The target is a GST C-terminal domain-containing protein from an unclassified Novosphingobium, possibly just one domain of it.

Target sequence: MLDHDGTIITHTTVINEYLEDAFPDAQPADAPLRPRDPVGAARMRYWNKFIDEHVMNYVSMHGWHRMVGVIARNIESGDFEKLLETIPLPDQRKKWATARSGFSEADLVNATAKIEYALDKIEKQLGETKWLAGGTYTLADINFYAHCGAMVERMFPEMEVAKRAPRLCEWRDRVAARPAVAEALKSEDRTAPGLRVWSGEVR

Starting binder: FFKYALEYLKKVEADSDIDKDEVQQLLDSLAAVGYDIDAEFFGEVDRQIRRAERENDAEEALRKIIRYLERIVEEQ

Modelled complex:
Amino acid sequence: MLDHDGTIITHTTVINEYLEDAFPDAQPADAPLRPRDPVGAARMRYWNKFIDEHVMNYVSMHGWHRMVGVIARNIESGDFEKLLETIPLPDQRKKWATARSGFSEADLVNATAKIEYALDKIEKQLGETKWLAGGTYTLADINFYAHCGAMVERMFPEMEVAKRAPRLCEWRDRVAARPAVAEALKSEDRTAPGLRVWSGEVR
Amino acid sequence: FFKYALEYLKKVEADSDIDKDEVQQLLDSLAAVGYDIDAEFFGEVDRQIRRAERENDAEEALRKIIRYLERIVEEQ
């Protein structure tokens, strides 16, 4: 049985902590990715939780609707029932069935609104601080960049993210321009601190 | 999920008329679903999407993700 609500969040956090432990020399000693002070650490953890629970859940619903819906409708009804019987987790079975029948317009409109709200909240924060959790680059910036980089802008062109959230776009460019991040993007087939965190990759 | 995703992506790869932007949006949807299912899968798909954006080559990202899925399905 898979309990992914707590586990998935923990896995992302565990991967981020592993990368900090594995590559300590890649980080400035006076600007650690995990703030040493309790308030700074709490800010970082707030944004990690916000991204994992409130942004990606709604982006994921659209992914299920758009992609899995097509797959599920192309499976014959008898074969689809057999597929559902092979899926052990009830919430996964329900997502497959909902994707096949179609997510309701009300649910999709609400998911879009939640994503828009998240963009506005992040934009407001970046008007007050250079990085998501404050004045220094933290694991929160890495986590958000890895999950929500250009994906939201490409999936939702109607939101006009460049106009709606210009500071978010500037922030995205700042993250990409960091030396360790830029090197990781060039060396896509190599393990690098930024690349592992961004992809959630553990080989 | 992985078996059916693999079959679907192979059909997309074989479709010579599909444009680059449609491939990119499909891969974004795949990553969004993967986030809900499997962190390692999400991470690999996201990594290939970022490389494709940098190199403007969504078709190569699609091919690499297909190879990755083939390994996953084979191991099952």
């Amino acid at each position: 049985m898979l309990d992914h609500d707590g586990t998935i969040i923990t896995h992302t956090t565990v991967i981020n902590e592993y990368l900090e432990d594995a590559f300590p020399d890649a980080q400035p000693a006076d600007a650690p990715l995990r703030p040493r002070d309790p308030v700074g650490a709490a800010r970082m953890r707030y944004w990690n939780k916000f991204i994992d629970e409130h942004v990606m859940n709604y982006v994921s619903m659209h992914g299920w609707h758009r992609m899995v819906g097509v797959i599920a409708r192309n499976i014959e009804s008898g074969d689809f029932e057999k597929l559902l019987e092979t899926i052990p987790l009830p919430d996964q079975r329900k997502k497959w069935a909902t994707a096949r029948s179609g997510f309701s317009e009300a649910d999709l409109v609400n998911a879009t609104a939640k994503i828009e709200y998240a963009l506005d909240k992040i934009e407001k924060q970046l008007g007050e601080t250079k990085w998501l959790a404050g004045g220094t680059y933290t694991l929160a910036d890495i986590n958000f960049y890895a999950h929500c980089g250009a994906m939201v802008e490409r999936m939702f062109p109607e939101m006009e993210v460049a106009k709606r959230a210009p500071r978010l776009c500037e922030w995205r460019d700042r993250v990409a321009a960091r030396p360790a991040v830029a090197e990781a993007l060039k060396s896509e087939d190599r393990t690098a601190p930024g690349l592992r965190v961004w992809s959630g990759e553990v080989r | 999920f992985f078996k059916y995703a693999l079959e679907y992506l192979k059909k997309v790869e074989a479709d010579s008329d599909i444009d680059k932007d449609e491939v990119q949006q499909l891969l974004d949807s795949l990553a969004a679903v993967g986030y809900d299912i499997d962190a390692e899968f999400f991470g690999e798909v996201d990594r290939q999407i970022r490389r494709a954006e940098r190199e403007n080559d969504a078709e190569e990202a699609l091919r690499k993700i297909i190879r990755y899925l083939e390994r996953i399905v084979e191991e099952q």

All structures and binding outcomes here are a model's predictions, not measurements.

## Round 1: A31Y

The binder's A31, in helix 2, only grazes target M151. Swapping it for tyrosine sends computed binding down. The ring reaches target M56, H147 and M151 and hydrogen bonds to H147 and the A146 backbone, but binder A32 loses M155 and binder Y4 loses I71. Accommodating the ring may disturb more than it adds.

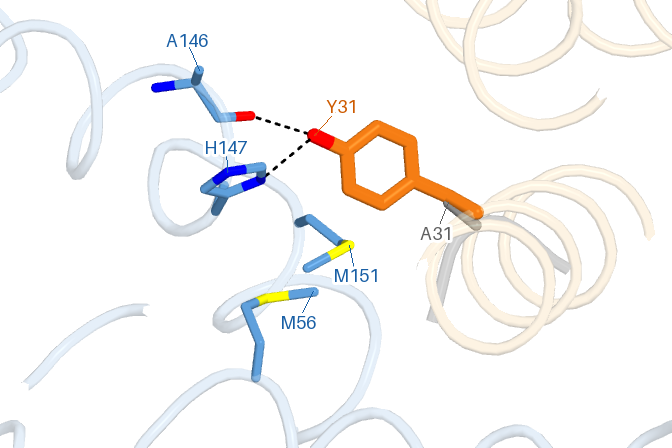
A31Y beside target M56, A146, H147 and M151, with the old side chain gray, the new one orange and target residues blue. Only one of the repeated predictions is pictured each time, with dashes for its possible hydrogen bonds; the text goes by what most predictions agree on, which may be fewer bonds.

## Round 2: R50K

Binder R50, in helix 3, lies against target Y145, A146 and L185, hydrogen bonding to the Y145 and A146 backbones and the Y145 side chain. Lysine here is expected to help, and R50K is carried forward. It keeps the packing and backbone bonds, though the side-chain bond goes, as does binder R54's bond to L185. Perhaps a compact amine fits among these backbone oxygens more easily than a broad guanidinium.

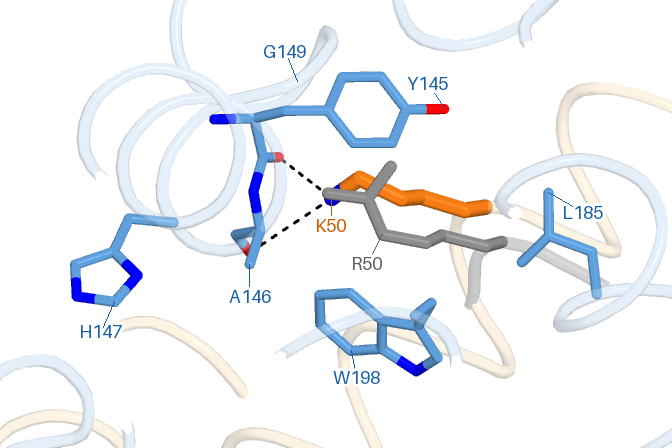
R50K with target Y145, A146, H147, L185 and W198.

## Round 3: I37M

In helix 2, binder I37 rests on target W64. With methionine, the design is less likely to bind, by the model, than the best design so far. M37 still meets W64, so the contacts offer no explanation; a stiffer, branched side chain may simply sit better on the indole.

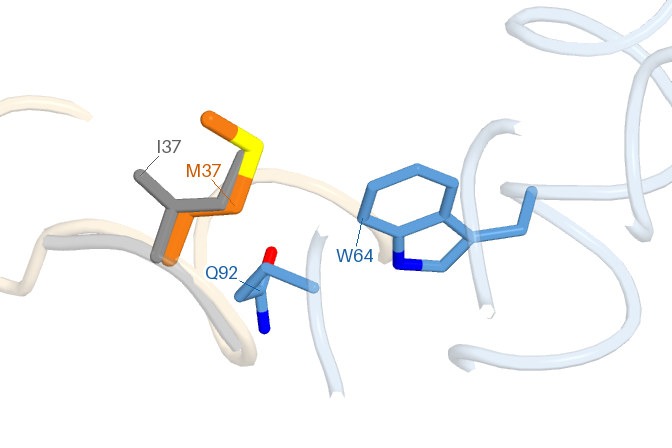
I37M near target W64 and Q92.

## Round 4: E53N

Binder E53, in helix 3, forms a salt bridge with target R154. Computed binding drops with asparagine. N53 still touches R154, but a neutral amide cannot pair with its charge, which is the likely cost.

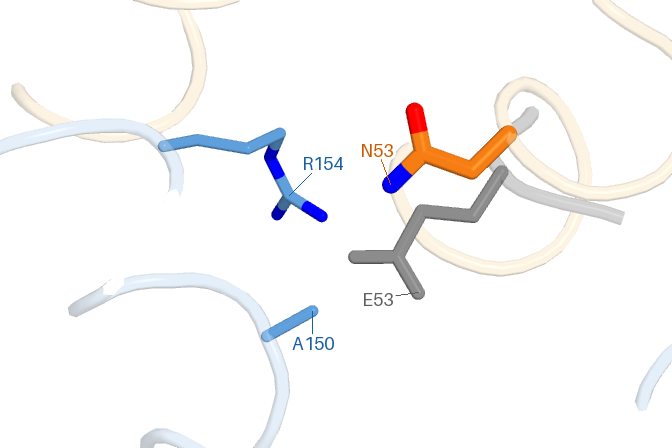
E53N alongside target A150 and R154.

## Round 5: F42V

The ring of binder F42, in helix 3, leans on target H147. The swap to valine is expected to hurt. V42 hardly reaches the histidine, and although binder D46 gains a hydrogen bond to H147, that apparently cannot replace the aromatic packing.

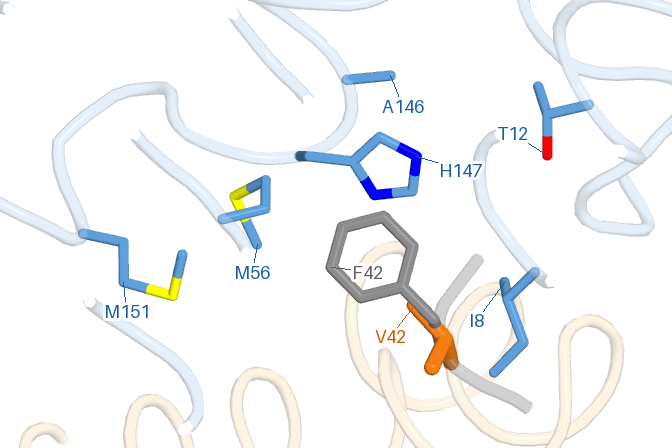
F42V among target I8, T12, M56, A146, H147 and M151.

## Round 6: Y4F

Binder Y4, in helix 1, covers a hydrophobic patch of target I71, I75 and L83. Removing its hydroxyl with Y4F lowers computed binding. Phenylalanine touches the same residues, and the tyrosine had no predicted hydrogen bond to the target. Binder R51 loses its packing against target E188, but the cause of the drop is unclear.

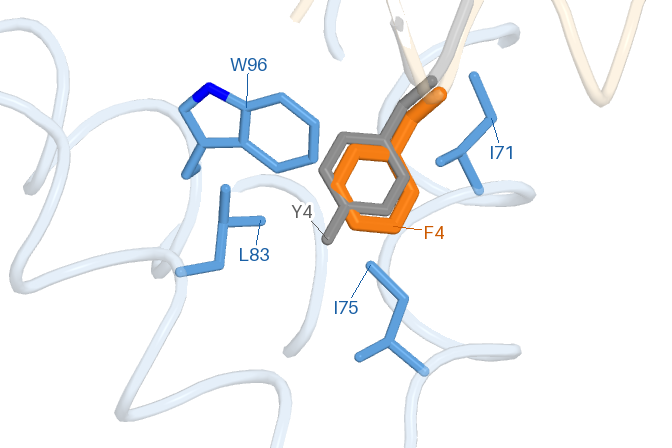
Y4F with target I71, I75, L83 and W96.

## Round 7: Y4M

The same tyrosine on target I71, I75 and L83 now becomes methionine. By the model, this design is less likely to bind. M4 keeps I71 and I75 but trades L83 for target W96, and binder R51 again slips off E188. Since phenylalanine also falls short, hydrophobicity alone seems insufficient here.

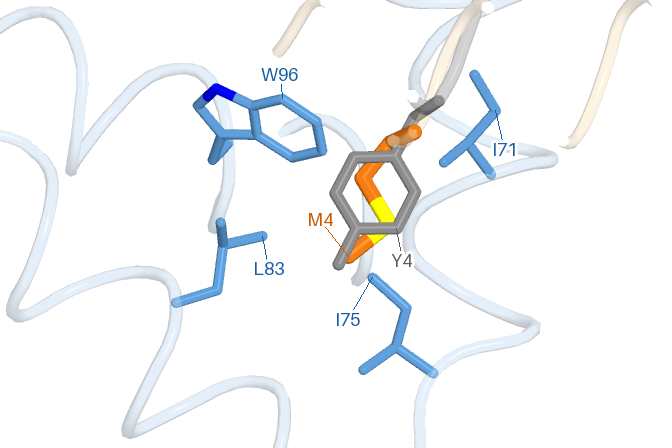
Y4M with target I71, I75, L83 and W96.

## Round 8: F1Y

At the binder's N-terminus, F1 sits against target W96. Tyrosine in its place is expected to hurt. The W96 contact survives and nothing else changes, so I can only suggest that the hydroxyl finds no partner in these greasy surroundings.

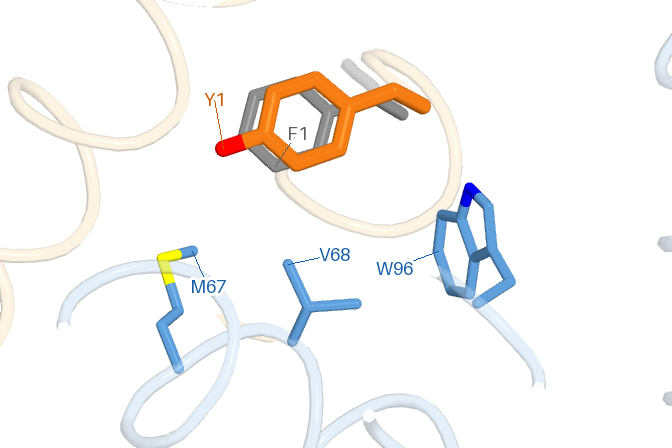
F1Y beside target M67, V68 and W96.

## Round 9: D36E

Binder D36, in helix 2, hydrogen bonds to target W64 and forms a salt bridge with target K95. Lengthening it to glutamate takes computed binding down. E36 keeps both interactions and adds a bond to target S60, but binder I37 leaves W64 and binder K50 loses its bond to Y145. The extra methylene may nudge the binder out of register.

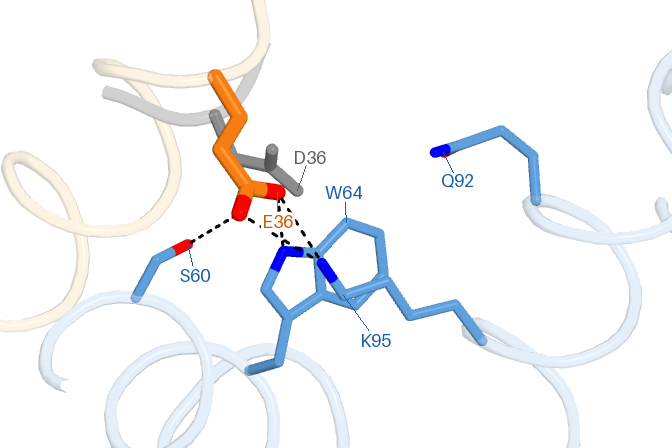
D36E with target S60, W64, Q92 and K95.

## Round 10: A32L

Binder A32, in helix 2, nestles by target V59 and M155, its backbone hydrogen bonded to target S60. With leucine, computed binding falls steeply. The model cannot place the binder reliably, so there are no new contacts to interpret. Most likely the helix lies too close to the target to admit a larger side chain.

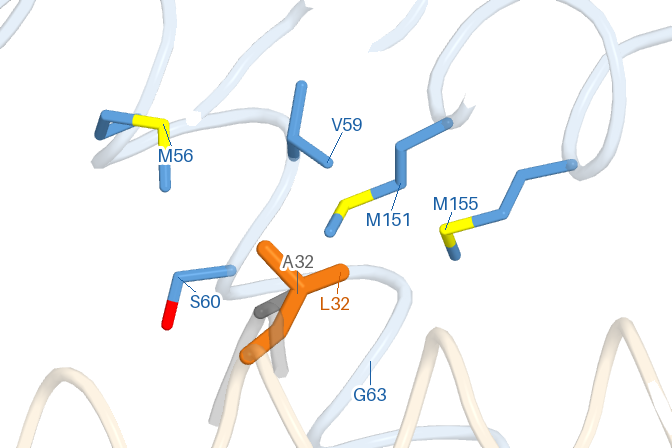
A32L with target M56, V59, S60, G63, M151 and M155.

## Round 11: Y35E

Binder Y35, in helix 2, hydrogen bonds to target D52 and lies across target M56 and H147. Glutamate makes the design less likely to bind, by the model. The binder shifts, E35 ends up at target I8, and binder F42 loses H147. A carboxylate is probably a poor substitute beside the acidic D52, pushing the binder into another arrangement.

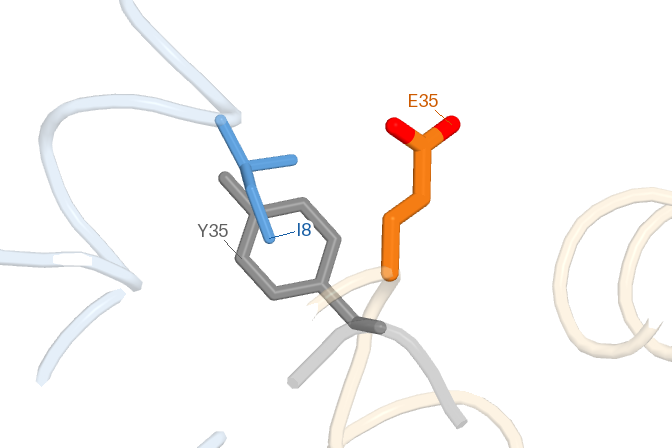
Y35E near target I8, with the old binder superposed on the new pose.

## Round 12: F1M

Binder F1, resting on target W96, is swapped for methionine. Computed binding goes up, and F1M joins R50K in the best design so far. M1 keeps the W96 contact, while binder Y4 loses I71. The contacts do not explain the gain, though a flexible, nonpolar chain may settle here better than either phenylalanine or tyrosine.

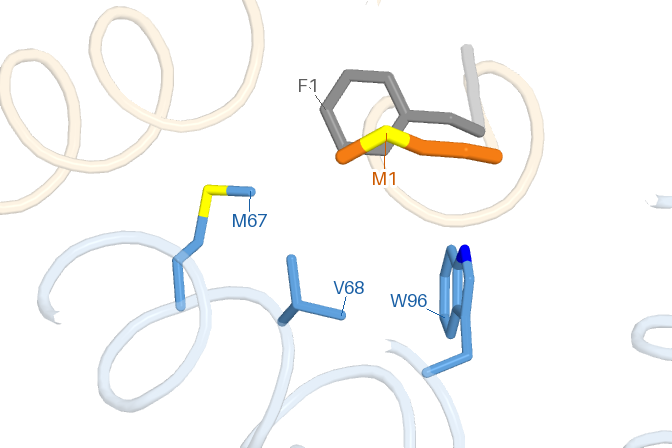
F1M beside target M67, V68 and W96.

## Round 13: D28R

Binder D28, in helix 2, touches target M151 and M155 and forms a salt bridge with R154. Reversing its charge with arginine is expected to hurt badly. R28 retains only a contact with R154, and binder Q24 loses its own. Replacing an ion pair with two neighboring positive charges is the probable reason.

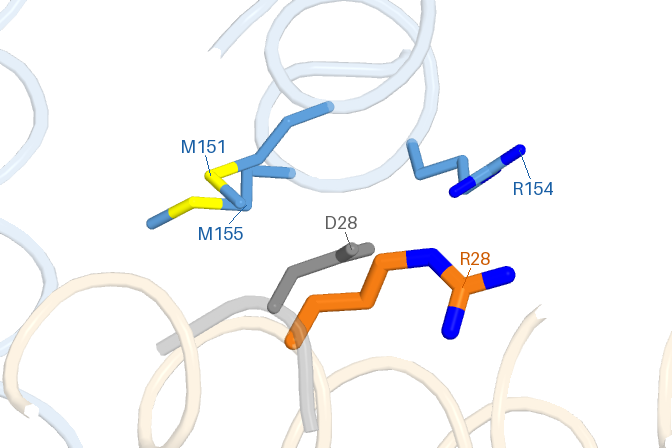
D28R facing target M151, R154 and M155.

## Round 14: Y8W

In helix 1, binder Y8 lies on target M67, V70 and I71. Computed binding declines with tryptophan. W8 holds V70 and I71 but lets go of M67, suggesting that the larger ring fits this surface less well.

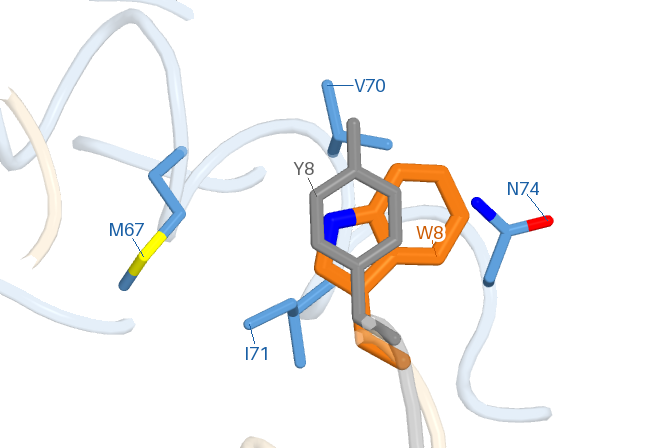
Y8W with target M67, V70, I71 and N74.

## Round 15: A32Q

Binder A32, close against target V59 and bonded through its backbone to S60, now becomes glutamine. The design is far less likely to bind, by the model. Q32 reaches V59 and M151, but the binder moves: the backbone bond goes, and binder V33, Y35 and F42 lose their links to target G63, D52 and H147, respectively. With leucine also faring badly, size looks like the problem rather than polarity.

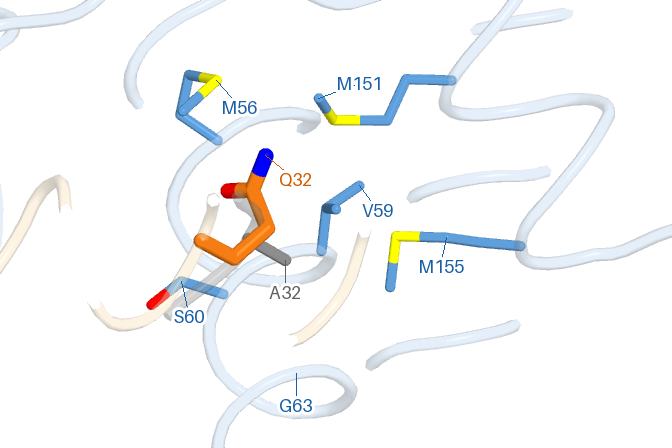
A32Q with target M56, V59, S60, G63, M151 and M155.

## Round 16: Y35E

Binder Y35, still bonded to target D52 and lying on M56 and H147, is again swapped for glutamate, this time with F1M present. Computed binding is essentially unchanged, and the swap is not kept. The binder shifts again, leaving E35 just brushing target H11. Binder D36 loses its bonds to W64 and K95, while binder S29 gains R66 and M67. This different arrangement may offset the losses, so it says little for glutamate at the tyrosine's original site.

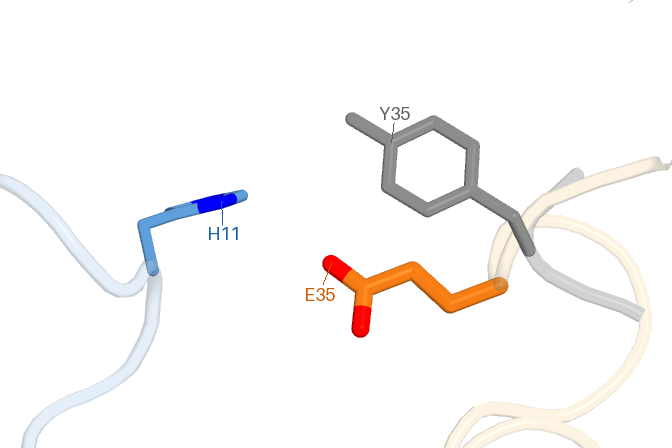
Y35E near target H11, with the old binder superposed on the new pose.

## Round 17: I49D

Binder I49, in helix 3, makes only glancing contact with target R154. Aspartate sends computed binding sharply down. D49 does form a salt bridge with R154, but the binder shifts and its E53 no longer rests against that arginine. The isoleucine may support the binder's own fold, or another acid may crowd those already there.

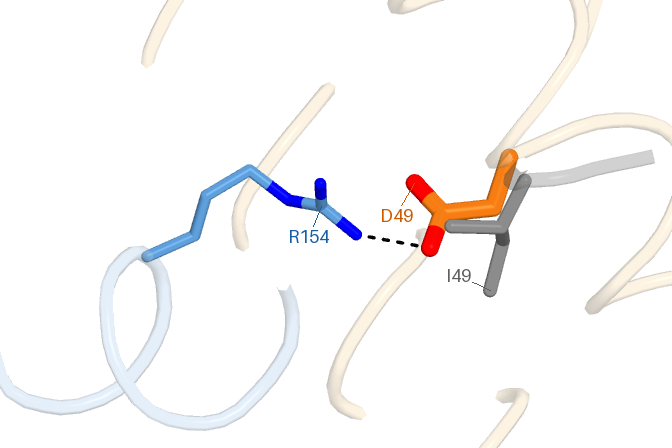
I49D next to target R154.

## Round 18: L26K

Binder L26, in helix 2, rests against target M67. The swap to lysine is expected to help, and it is kept. K26 scarcely touches M67, but binder Y4 regains I71 and binder R51 gains a hydrogen bond to the target's L185 backbone. The benefit looks indirect, perhaps because a lysine at the interface's edge lets the helices settle better.

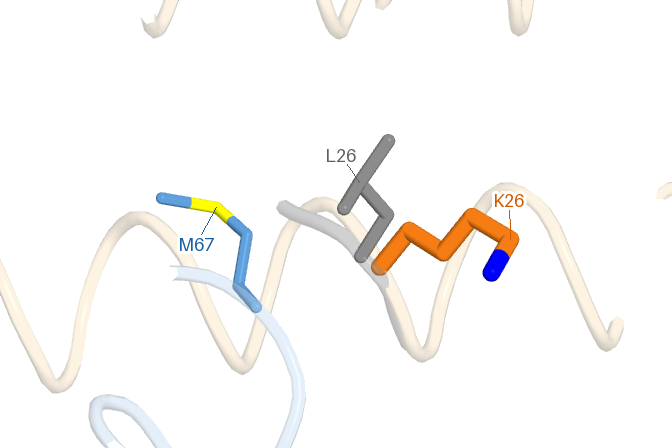
L26K next to target M67.

## The resulting design

The best design overall carries F1M, L26K and R50K. Its interface is predicted with confidence, and it is far more likely to bind than the starting design, by the model.

Final binder: MFKYALEYLKKVEADSDIDKDEVQQKLDSLAAVGYDIDAEFFGEVDRQIKRAERENDAEEALRKIIRYLERIVEEQ

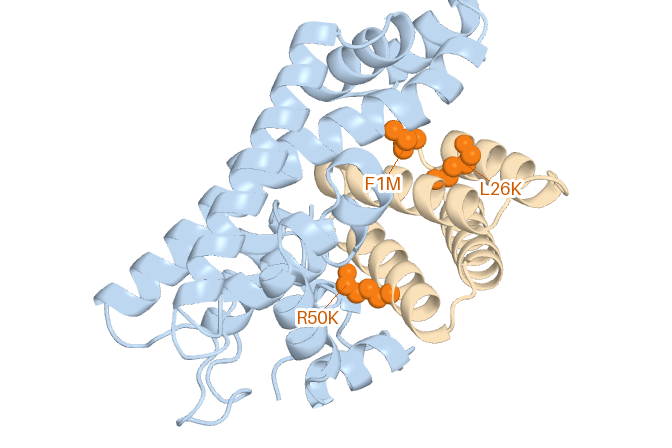
The final complex, with the target pale blue, the binder pale orange and side chains that differ from the start as orange spheres.

## What this target wants

The predictions favor a binder whose helix 2 lies close along the target around V59 and S60. That calls for alanine at binder positions 31 and 32, above all at 32. Nearby, I37 suits target W64, the short acid D36 suits W64 and K95, and the F42 ring suits H147. Y35 preserves the pose against target D52 and M56, though the evidence that it raises computed binding is mixed.

On the target's hydrophobic surface from M67 to W96, the model prefers tyrosines at binder positions 4 and 8 and methionine at 1, with lysine at the peripheral position 26. Target R154 is best met by acids at binder positions 28 and 53, and the target backbone around Y145 by lysine at 50.

The predictions argue most strongly against bulk at binder position 32, positive charge at 28 and replacing I49 with aspartate. They also warn against trusting a new contact by itself: A31Y, D36E and I49D each add a polar interaction, and each lowers computed binding.